Editing an antibody Fv against a thiamine-binding protein domain-containing protein

The target, a thiamine-binding protein domain-containing protein (possibly a single domain of it): MPSFRATIQITGLRPGHAPEEVMDMAVAAVGASHVVEANQLDIVAGIPRITVRFMVVASEYDAENQFARNAAVSMAHGVNMVATTGALRTFRRSAGKWLTV

The starting Fv, numbered sequentially along VH and along VL: VH: EVKLVESGPELKKPGETVKISCKASGFDITEHAINWVKQAPGKGLKWMGWIVHSKGKQTYADDFKGRFAFSLETSASTAYLQINNLKNEDTATYFCARDMDDFGGMEYWGQGTTLTVSS VL: DIVMTQAPATLSVTPGDRVSLSCRASQSVRSFLYWYQQKSHESPRLLLKYASTRVSGIPSRFSGSGSGSDFTLTINSVEPEDVGMYYCQNGFSSPYTFGGGTKLEIK

Co-folded model of the target and the binder:
Amino acid sequence: MPSFRATIQITGLRPGHAPEEVMDMAVAAVGASHVVEANQLDIVAGIPRITVRFMVVASEYDAENQFARNAAVSMAHGVNMVATTGALRTFRRSAGKWLTV
Amino acid sequence: EVKLVESGPELKKPGETVKISCKASGFDITEHAINWVKQAPGKGLKWMGWIVHSKGKQTYADDFKGRFAFSLETSASTAYLQINNLKNEDTATYFCARDMDDFGGMEYWGQGTTLTVSS
Amino acid sequence: DIVMTQAPATLSVTPGDRVSLSCRASQSVRSFLYWYQQKSHESPRLLLKYASTRVSGIPSRFSGSGSGSDFTLTINSVEPEDVGMYYCQNGFSSPYTFGGGTKLEIK
């Protein structure tokens, strides 16, 4: 099963929510359709960024990439229920590197 | 300019009720959480909880469930902390503070309201 | 609840000293650790967010390090006006607990 990462910048929390909830929403959104392998939260240039690593069921290469992009969009929608967001990116694991898809 | 201005010092007896106000200016109180923090004399800071207008919700830390109530008067841009059935251990300074919700920490604090509960 | 433990309880120093204050969380707070300074009879002042990011107006002698559950506030060269209490706070999950504080004083 090919492995992907979705990353999203978090620019703020909606009132009454915690960073933990944002993580939970991101993981749950991707996990609804795909196997989540890992998650992380780091600060990049002063902005929190969530990363969710997941696997997509093997099929045709372009279809796999589209499933991953759809998962990232679902993650963004779920996260936006509790937070405001910035840049959303999707990467495929290929030959030991993360390639933008 | 963001400001939080709390009501003046209170002197109370055990069993009485107190209501501390926190008037906000420079921001829309309905768009932020207002936190309350207790500091007993010579002691550290203790997070009491928060209130949010948009969720219609209060959250209390375990030690502050029961006798403590947060409320908002949005038309007056004011948050309130009410403490019922006062006890001697309620003697403390009480701070209101804006935000844990923007990832920026509690950057804006009221000046603190000193409450003394004595017989 | 996440317990925040600070050490030492009191730190007595000479101006110009480099000092480090420890904060440990009982569970990971990732990078959502905040440091506050409180001078006598004042409200707390936010120094650092995200464990290491200085807020606007905070002198560069204040720096922070750590992630997860072990954090350090460093004052590179202590000045007399730095006297006061220093608190760390969990900002990852509710309840947003504070540490017990470290008192910084001049010998």
């Amino acid at each position: 099963m090919p492995s992907f990462r979705a990353t999203i910048q978090i620019t703020g929390l909606r009132p009454g929510h915690a960073p933990e909830e944002v993580m939970d929403m991101a993981v749950a959104a991707v996990g609804a359709s795909h196997v989540v392998e890992a998650n992380q939260l780091d600060i990049v240039a002063g902005i929190p960024r969530i990363t969710v690593r997941f696997m997509v069921v093997a099929s045709e290469y372009d279809a796999e990439n589209q499933f991953a992009r759809n998962a990232a969009v679902s993650m963004a929608h779920g996260v936006n229920m509790v937070a405001t967001t910035g840049a959303l990116r999707t990467f495929r694991r290929s030959a030991g590197k993360w390639l933008t898809v | 300019e963001v400001k939080l201005v709390e009501s003046g010092p209170e002197l109370k007896k055990p069993g009485e009720t107190v209501k501390i106000s926190c008037k906000a200016s420079g921001f829309d109180i309905t768009e932020h959480a207002i936190n309350w923090v207790k500091q007993a004399p010579g002691k550290g800071l203790k997070w009491m909880g928060w209130i949010v207008h948009s969720k219609g919700k209060q959250t209390y830390a375990d030690d502050f469930k029961g006798r403590f109530a947060f409320s908002l008067e949005t038309s007056a841009s004011t948050a309130y902390l009410q403490i019922n059935n006062l006890k001697n251990e309620d003697t403390a300074t009480y701070f209101c503070a804006r935000d844990m919700d923007d990832f920026g920490g509690m950057e804006y604090w009221g000046q603190g309201t000193t409450l003394t509960v004595s017989s | 609840d996440i317990v925040m433990t600070q050490a030492p309880a009191t730190l007595s120093v000479t101006p110009g000293d480099r000092v480090s204050l420890s904060c440990r969380a009982s569970q990971s707070v990732r990078s959502f650790l905040y440091w506050y300074q409180q001078k006598s009879h004042e409200s707390p002042r936010l120094l650092l967010k995200y464990a290491s990011t200085r807020v606007s107006g905070i002198p560069s002698r204040f720096s922070g390090s750590g992630s997860g559950s072990d954090f350090t506030l460093t004052i590179n060269s202590v000045e007399p006006e730095d006297v006061g209490m220093y608190y760390c706070q969990n900002g990852f999950s509710s309840p947003y607990t504070f540490g017990g504080g470290t008192k910084l004083e001049i010998k």

All structures, and all judgments of whether an edit strengthens, weakens or preserves binding, are computed rather than measured.

Step 1. VL p.Arg30Tyr replaces a CDR-L1 arginine that hydrogen-bonds to target Asn39. The variant is predicted to bind less avidly than the starting design, which remains the current lead. Tyr30 cannot be placed reliably against the target, so its contacts offer no explanation.

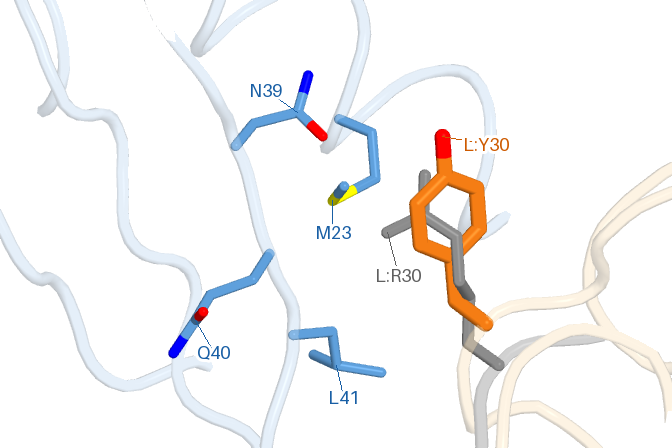
VL p.Arg30Tyr, with the old side chain gray, the new one orange, and target Met23, Asn39, Gln40 and Leu41 blue. Only one of the repeated predictions is pictured each time, with dashes for its possible hydrogen bonds; the text goes by what most predictions agree on, which may be fewer bonds.

Step 2. VH p.His32Phe changes a CDR-H1 histidine that grazes target Pro15, while VL p.Arg30Gly removes the side chain bonded to target Asn39. Predicted binding trails far behind that of the current lead, and both edits are dropped. No dependable bound structure emerges, and either edit could be responsible.

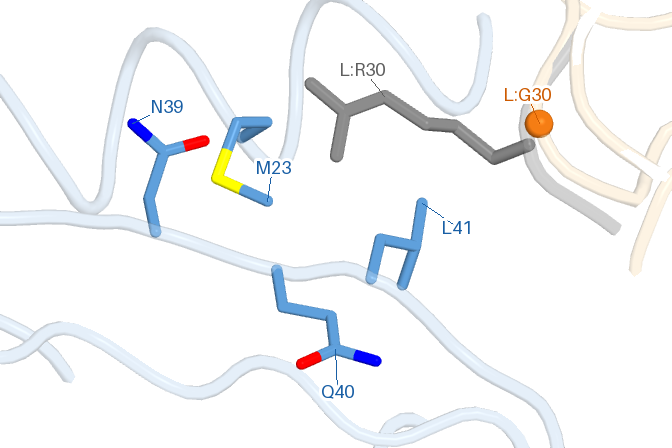
VL p.Arg30Gly beside target Met23, Asn39, Gln40 and Leu41.

Step 3. VH p.Glu31Gly removes an acidic CDR-H1 side chain from a position that only brushes target Pro15. The modelled interface becomes neither stronger nor weaker, so the current lead stays. Glycine keeps the same faint contact, suggesting that the glutamate side chain contributes little.

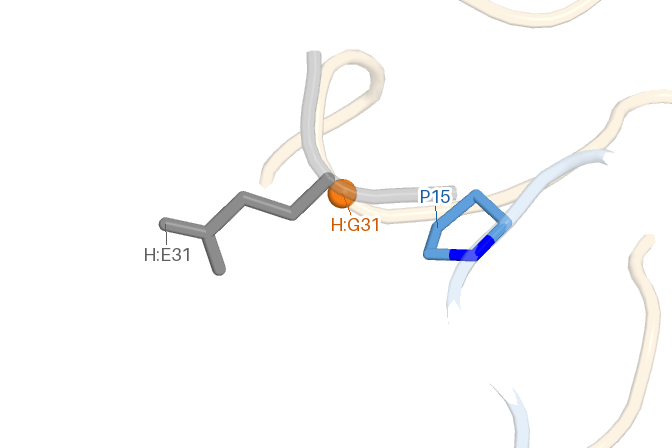
VH p.Glu31Gly beside target Pro15.

Step 4. VL p.Arg30Glu reverses the charge of the residue bonded to target Asn39. The edit is expected to make the Fv far less potent at binding than the current lead, and is discarded. The bound arrangement is uncertain, but glutamate cannot donate hydrogen bonds as arginine does, and its negative charge may suit this site poorly.

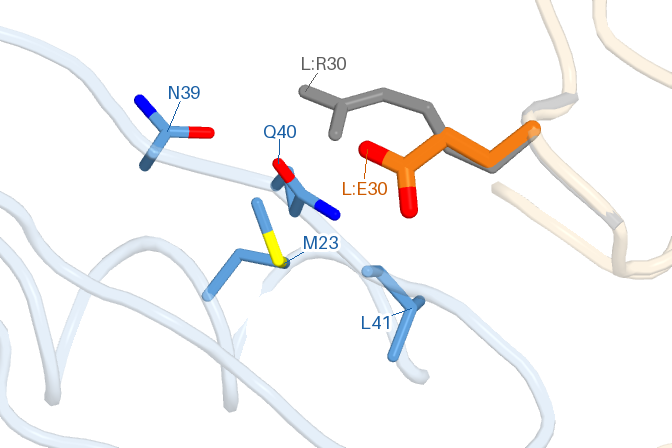
VL p.Arg30Glu, laid onto the earlier design's pose, beside target Met23, Asn39, Gln40 and Leu41.

Step 5. VL p.Phe32Asp replaces a CDR-L1 ring resting against target Pro19, Leu41 and Pro48. The predicted complex is far looser than with the current lead, so phenylalanine stays. The variant has no trustworthy placement, but a small, charged side chain is probably a poor partner for three nonpolar ones.

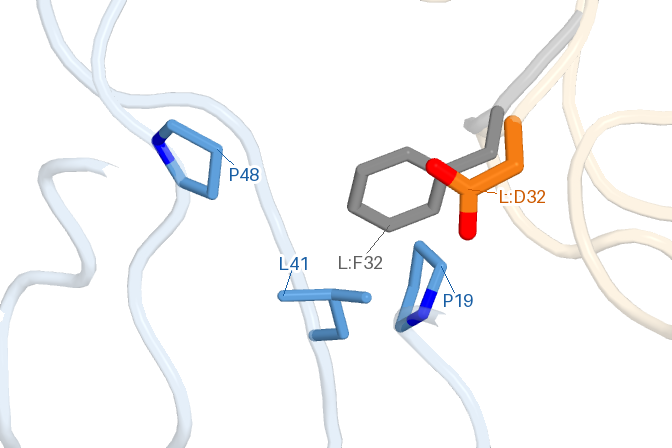
VL p.Phe32Asp, laid onto the earlier design's pose, beside target Pro19, Leu41 and Pro48.

Step 6. VH p.Ala33Asn alters a CDR-H1 alanine with no consistent target contact. Following the edit, the computed complex is more stable, and this variant becomes the current lead. Asn33 lies against target Pro15 and hydrogen-bonds to the backbone of target Gly16. Its longer, polar side chain probably helps by reaching a loop backbone that alanine's methyl group cannot bond to.

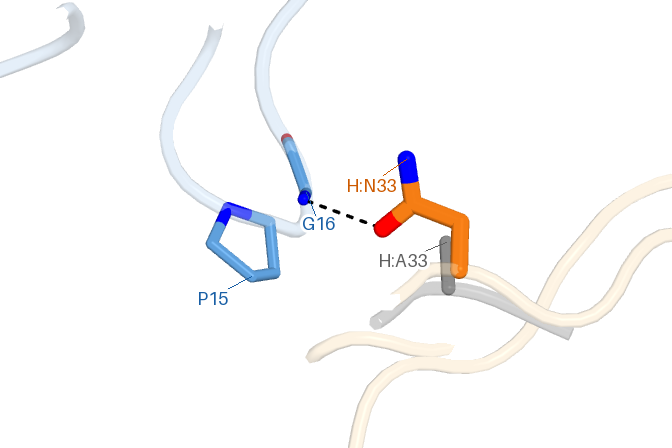
VH p.Ala33Asn beside target Pro15 and Gly16.

Step 7. VH p.Asp102Asn changes a CDR-H3 residue that skims target Thr11, Gly12 and Leu13. Alongside it, VL p.Phe92Trp enlarges a CDR-L3 residue that covers target Pro19, Glu20 and Met23 and shares a backbone-to-backbone hydrogen bond with that glutamate. The variant is predicted to bind more avidly than the current lead and takes its place. VH Asn102 bonds to the backbone of target Leu13 and nestles against target Leu13 and Pro15. Nearby, VH Asp101 gains a main-chain hydrogen bond with target Leu13, and VH Phe103 now meets target Thr11. VL Trp92 keeps the earlier contacts. The neutral amide may let CDR-H3 settle closer, although neither edit is tested alone.

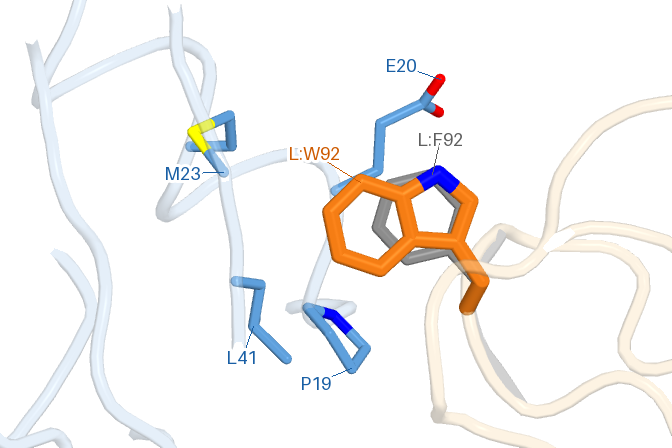
VL p.Phe92Trp beside target Pro19, Glu20, Met23 and Leu41.

Step 8. VH p.Asn33Ala and VL p.Trp92Phe restore two starting residues, replacing the asparagine bonded to target Gly16 and the tryptophan on target Pro19, Glu20 and Met23. Computed binding trails that of the current lead, so neither is kept. VL Phe92 preserves the tryptophan's contacts, whereas VH Ala33 loses the hydrogen bond and merely grazes target Pro15. That loss is the likelier cause given step 6, though ring size may also matter.

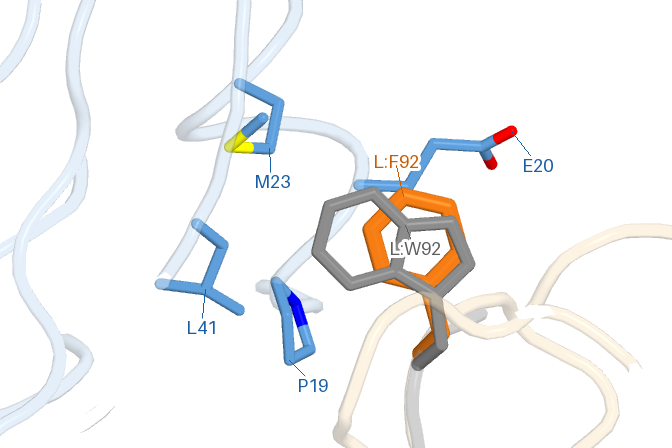
VL p.Trp92Phe beside target Pro19, Glu20, Met23 and Leu41.

Step 9. VL p.Arg30Tyr again replaces the arginine bonded to target Asn39, now with VL p.Ser94Thr at a CDR-L3 position in slight contact with target Ala18. The predicted interface is about as strong as that of the current lead, which is retained. VL Tyr30 bonds to target Asn39 and leans on target Met23 and Leu41, while VL Thr94 remains peripheral. Tyrosine apparently can stand in for arginine here, unlike in step 1, so its effect may depend on the rest of the Fv.

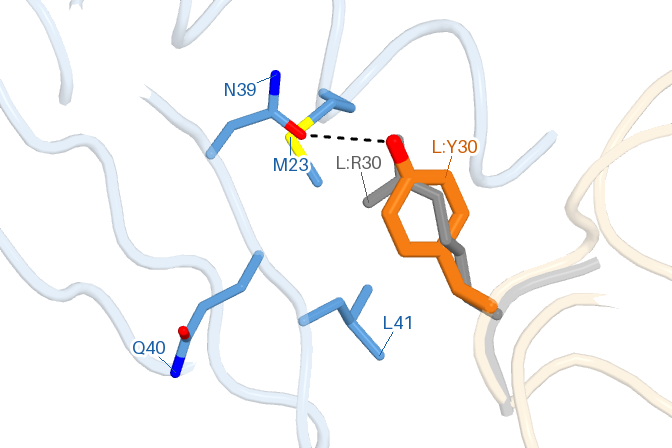
VL p.Arg30Tyr beside target Met23, Asn39, Gln40 and Leu41.

Step 10. VH p.Val52Ile enlarges a CDR-H2 valine lying against target Pro15 and Gly16, and VL p.Arg30Tyr replaces the partner of target Asn39. The pair is expected to make the Fv a less potent binder than the current lead, and is set aside. VL Tyr30 repeats its step 9 contacts, and VH Ile52 touches the same residues as valine. Comparison with step 9 casts suspicion on isoleucine's extra bulk, but that edit is not isolated and the contacts show no clear defect.

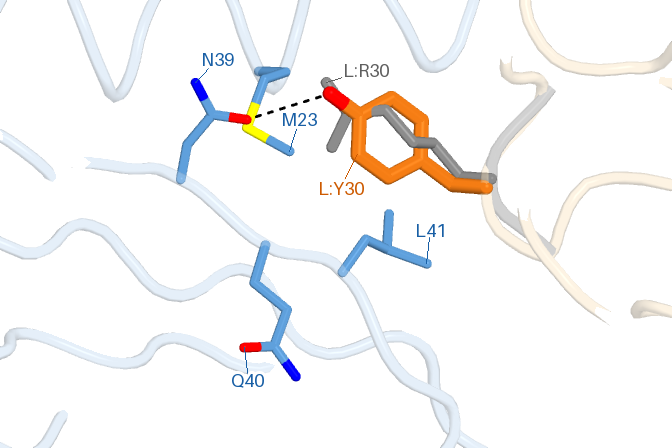
VL p.Arg30Tyr with target Met23, Asn39, Gln40 and Leu41.

Step 11. VL p.Ser93Thr adds a methyl group to a CDR-L3 serine that sits against target Glu20. The modelled complex is about as tight as with the current lead, so serine stays. Threonine keeps the contact and adds a hydrogen bond to the same glutamate. Competition from water may leave that bond with little net value.

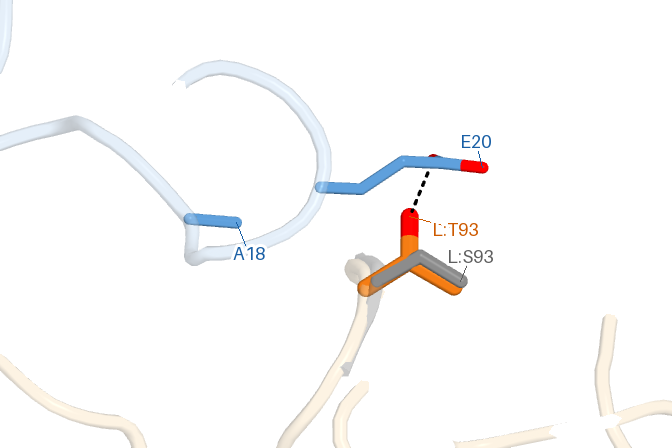
VL p.Ser93Thr beside target Ala18 and Glu20.

Step 12. VL p.Phe32Tyr adds a hydroxyl to the ring on target Pro19, Leu41 and Pro48. The resulting complex is computed to be less stable than with the current lead, and the edit is dropped. Tyrosine touches the same residues, but the main-chain bond between VH Asp101 and target Leu13 disappears. As with aspartate, polarity seems unwelcome at this patch, and accommodating the hydroxyl may disturb CDR-H3.

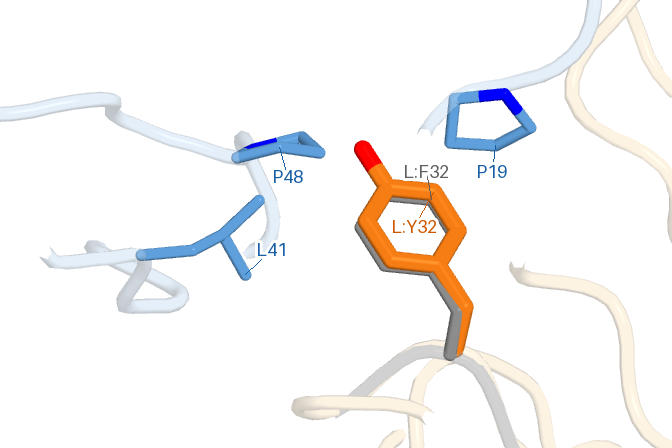
VL p.Phe32Tyr beside target Pro19, Leu41 and Pro48.

Step 13. VH p.Asp101Gln puts a longer, neutral side chain on the CDR-H3 residue whose backbone bonds to that of target Leu13. The variant is predicted to bind about as well as the current lead and is not carried forward. The bond persists, and since it uses only main-chain atoms, the swap probably matters little.

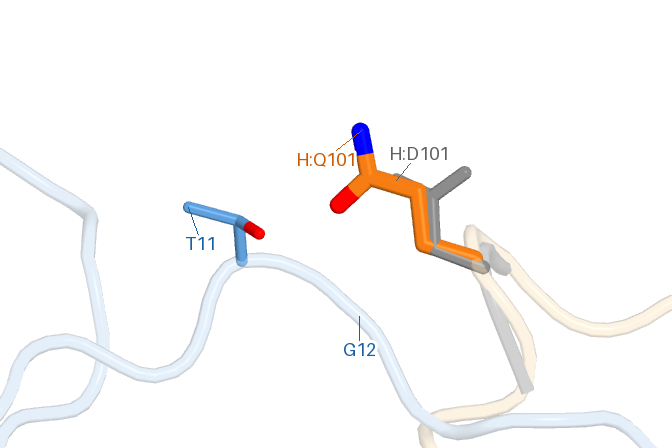
VH p.Asp101Gln beside target Thr11 and Gly12.

Step 14. VL p.Ser93Asn places an amide where serine meets target Glu20. Modelled binding resembles that of the current lead, which stays unchanged. Like threonine, asparagine keeps the contact and hydrogen-bonds to the glutamate, again suggesting that an extra bond here is worth little.

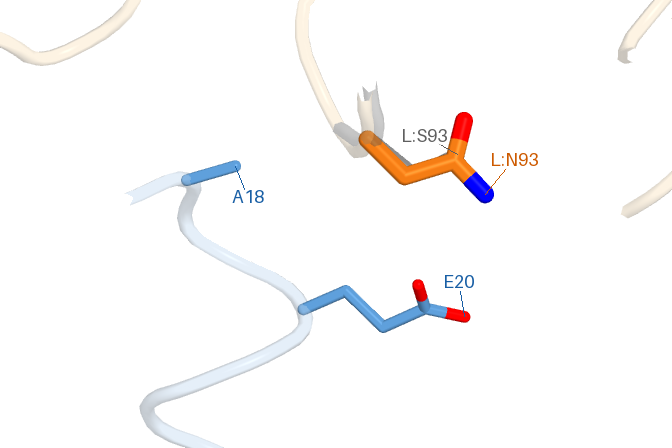
VL p.Ser93Asn beside target Ala18 and Glu20.

Step 15. VH p.Val52Leu lengthens the side chain on target Pro15 and Gly16 and moves its branch point outward. The predicted interface becomes weaker than that of the current lead, so valine stays. Leucine keeps contact with target Pro15 but loses Gly16, while VH Lys55 gains hydrogen bonds to target His17 and the target Pro15 backbone. Together with step 10, this suggests that compact valine fits the loop best, and that the new bonds do not make up for a poorer fit.

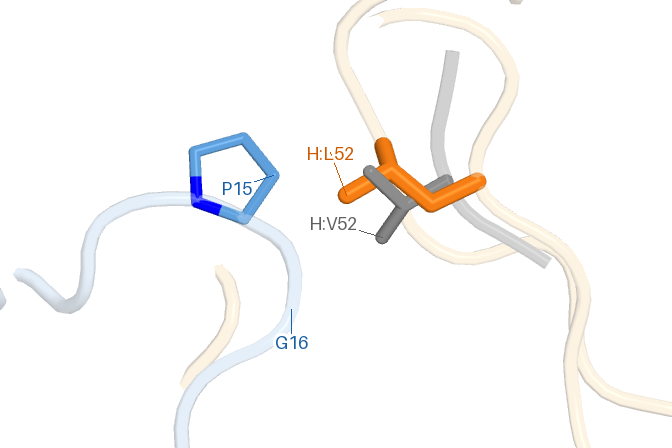
VH p.Val52Leu beside target Pro15 and Gly16.

The best design is the one from step 7, carrying VH p.Ala33Asn, VH p.Asp102Asn and VL p.Phe92Trp. It is predicted to bind far better than the starting Fv, and its interface is modelled with confidence.

Its sequence: VH: EVKLVESGPELKKPGETVKISCKASGFDITEHNINWVKQAPGKGLKWMGWIVHSKGKQTYADDFKGRFAFSLETSASTAYLQINNLKNEDTATYFCARDMDNFGGMEYWGQGTTLTVSS VL: DIVMTQAPATLSVTPGDRVSLSCRASQSVRSFLYWYQQKSHESPRLLLKYASTRVSGIPSRFSGSGSGSDFTLTINSVEPEDVGMYYCQNGWSSPYTFGGGTKLEIK

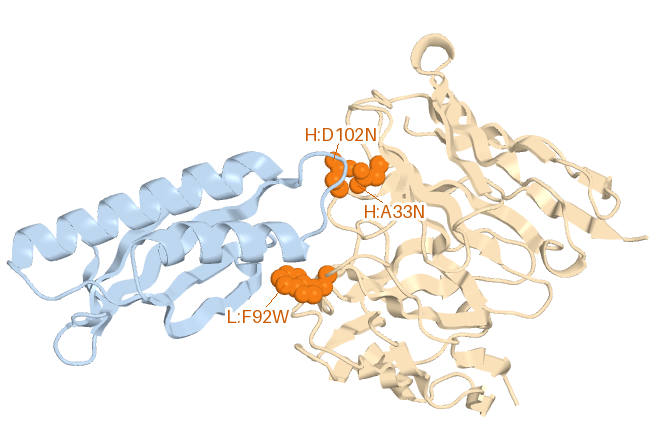
The whole final complex, with the target pale blue, the Fv pale orange, and side chains that differ from the start as orange spheres.

The predictions favor a binder that hydrogen-bonds to the backbone of the target loop from Leu13 to Gly16. Asparagines at VH 33 and VH 102 do this, supported by the main chain of VH 101, where aspartate and glutamine both serve. Compact VH Val52 and aromatic VH Trp50 lie against the same loop, and VH Phe103 covers target Ile10 through Leu13 and Pro48, although those two aromatics are never varied.

In VL, the predictions favor nonpolar phenylalanine at 32 against target Pro19, Leu41 and Pro48, and an aromatic ring at 92 over the target helix, with tryptophan's own advantage unresolved. VL 30 appears to need a hydrogen-bond donor for target Asn39, and arginine is more dependable than tyrosine. The changes to avoid are polar groups at VL 32, glutamate and possibly glycine at VL 30, and leucine and probably isoleucine at VH 52. Extra hydrogen bonds from VL 93 to target Glu20 bring no predicted gain.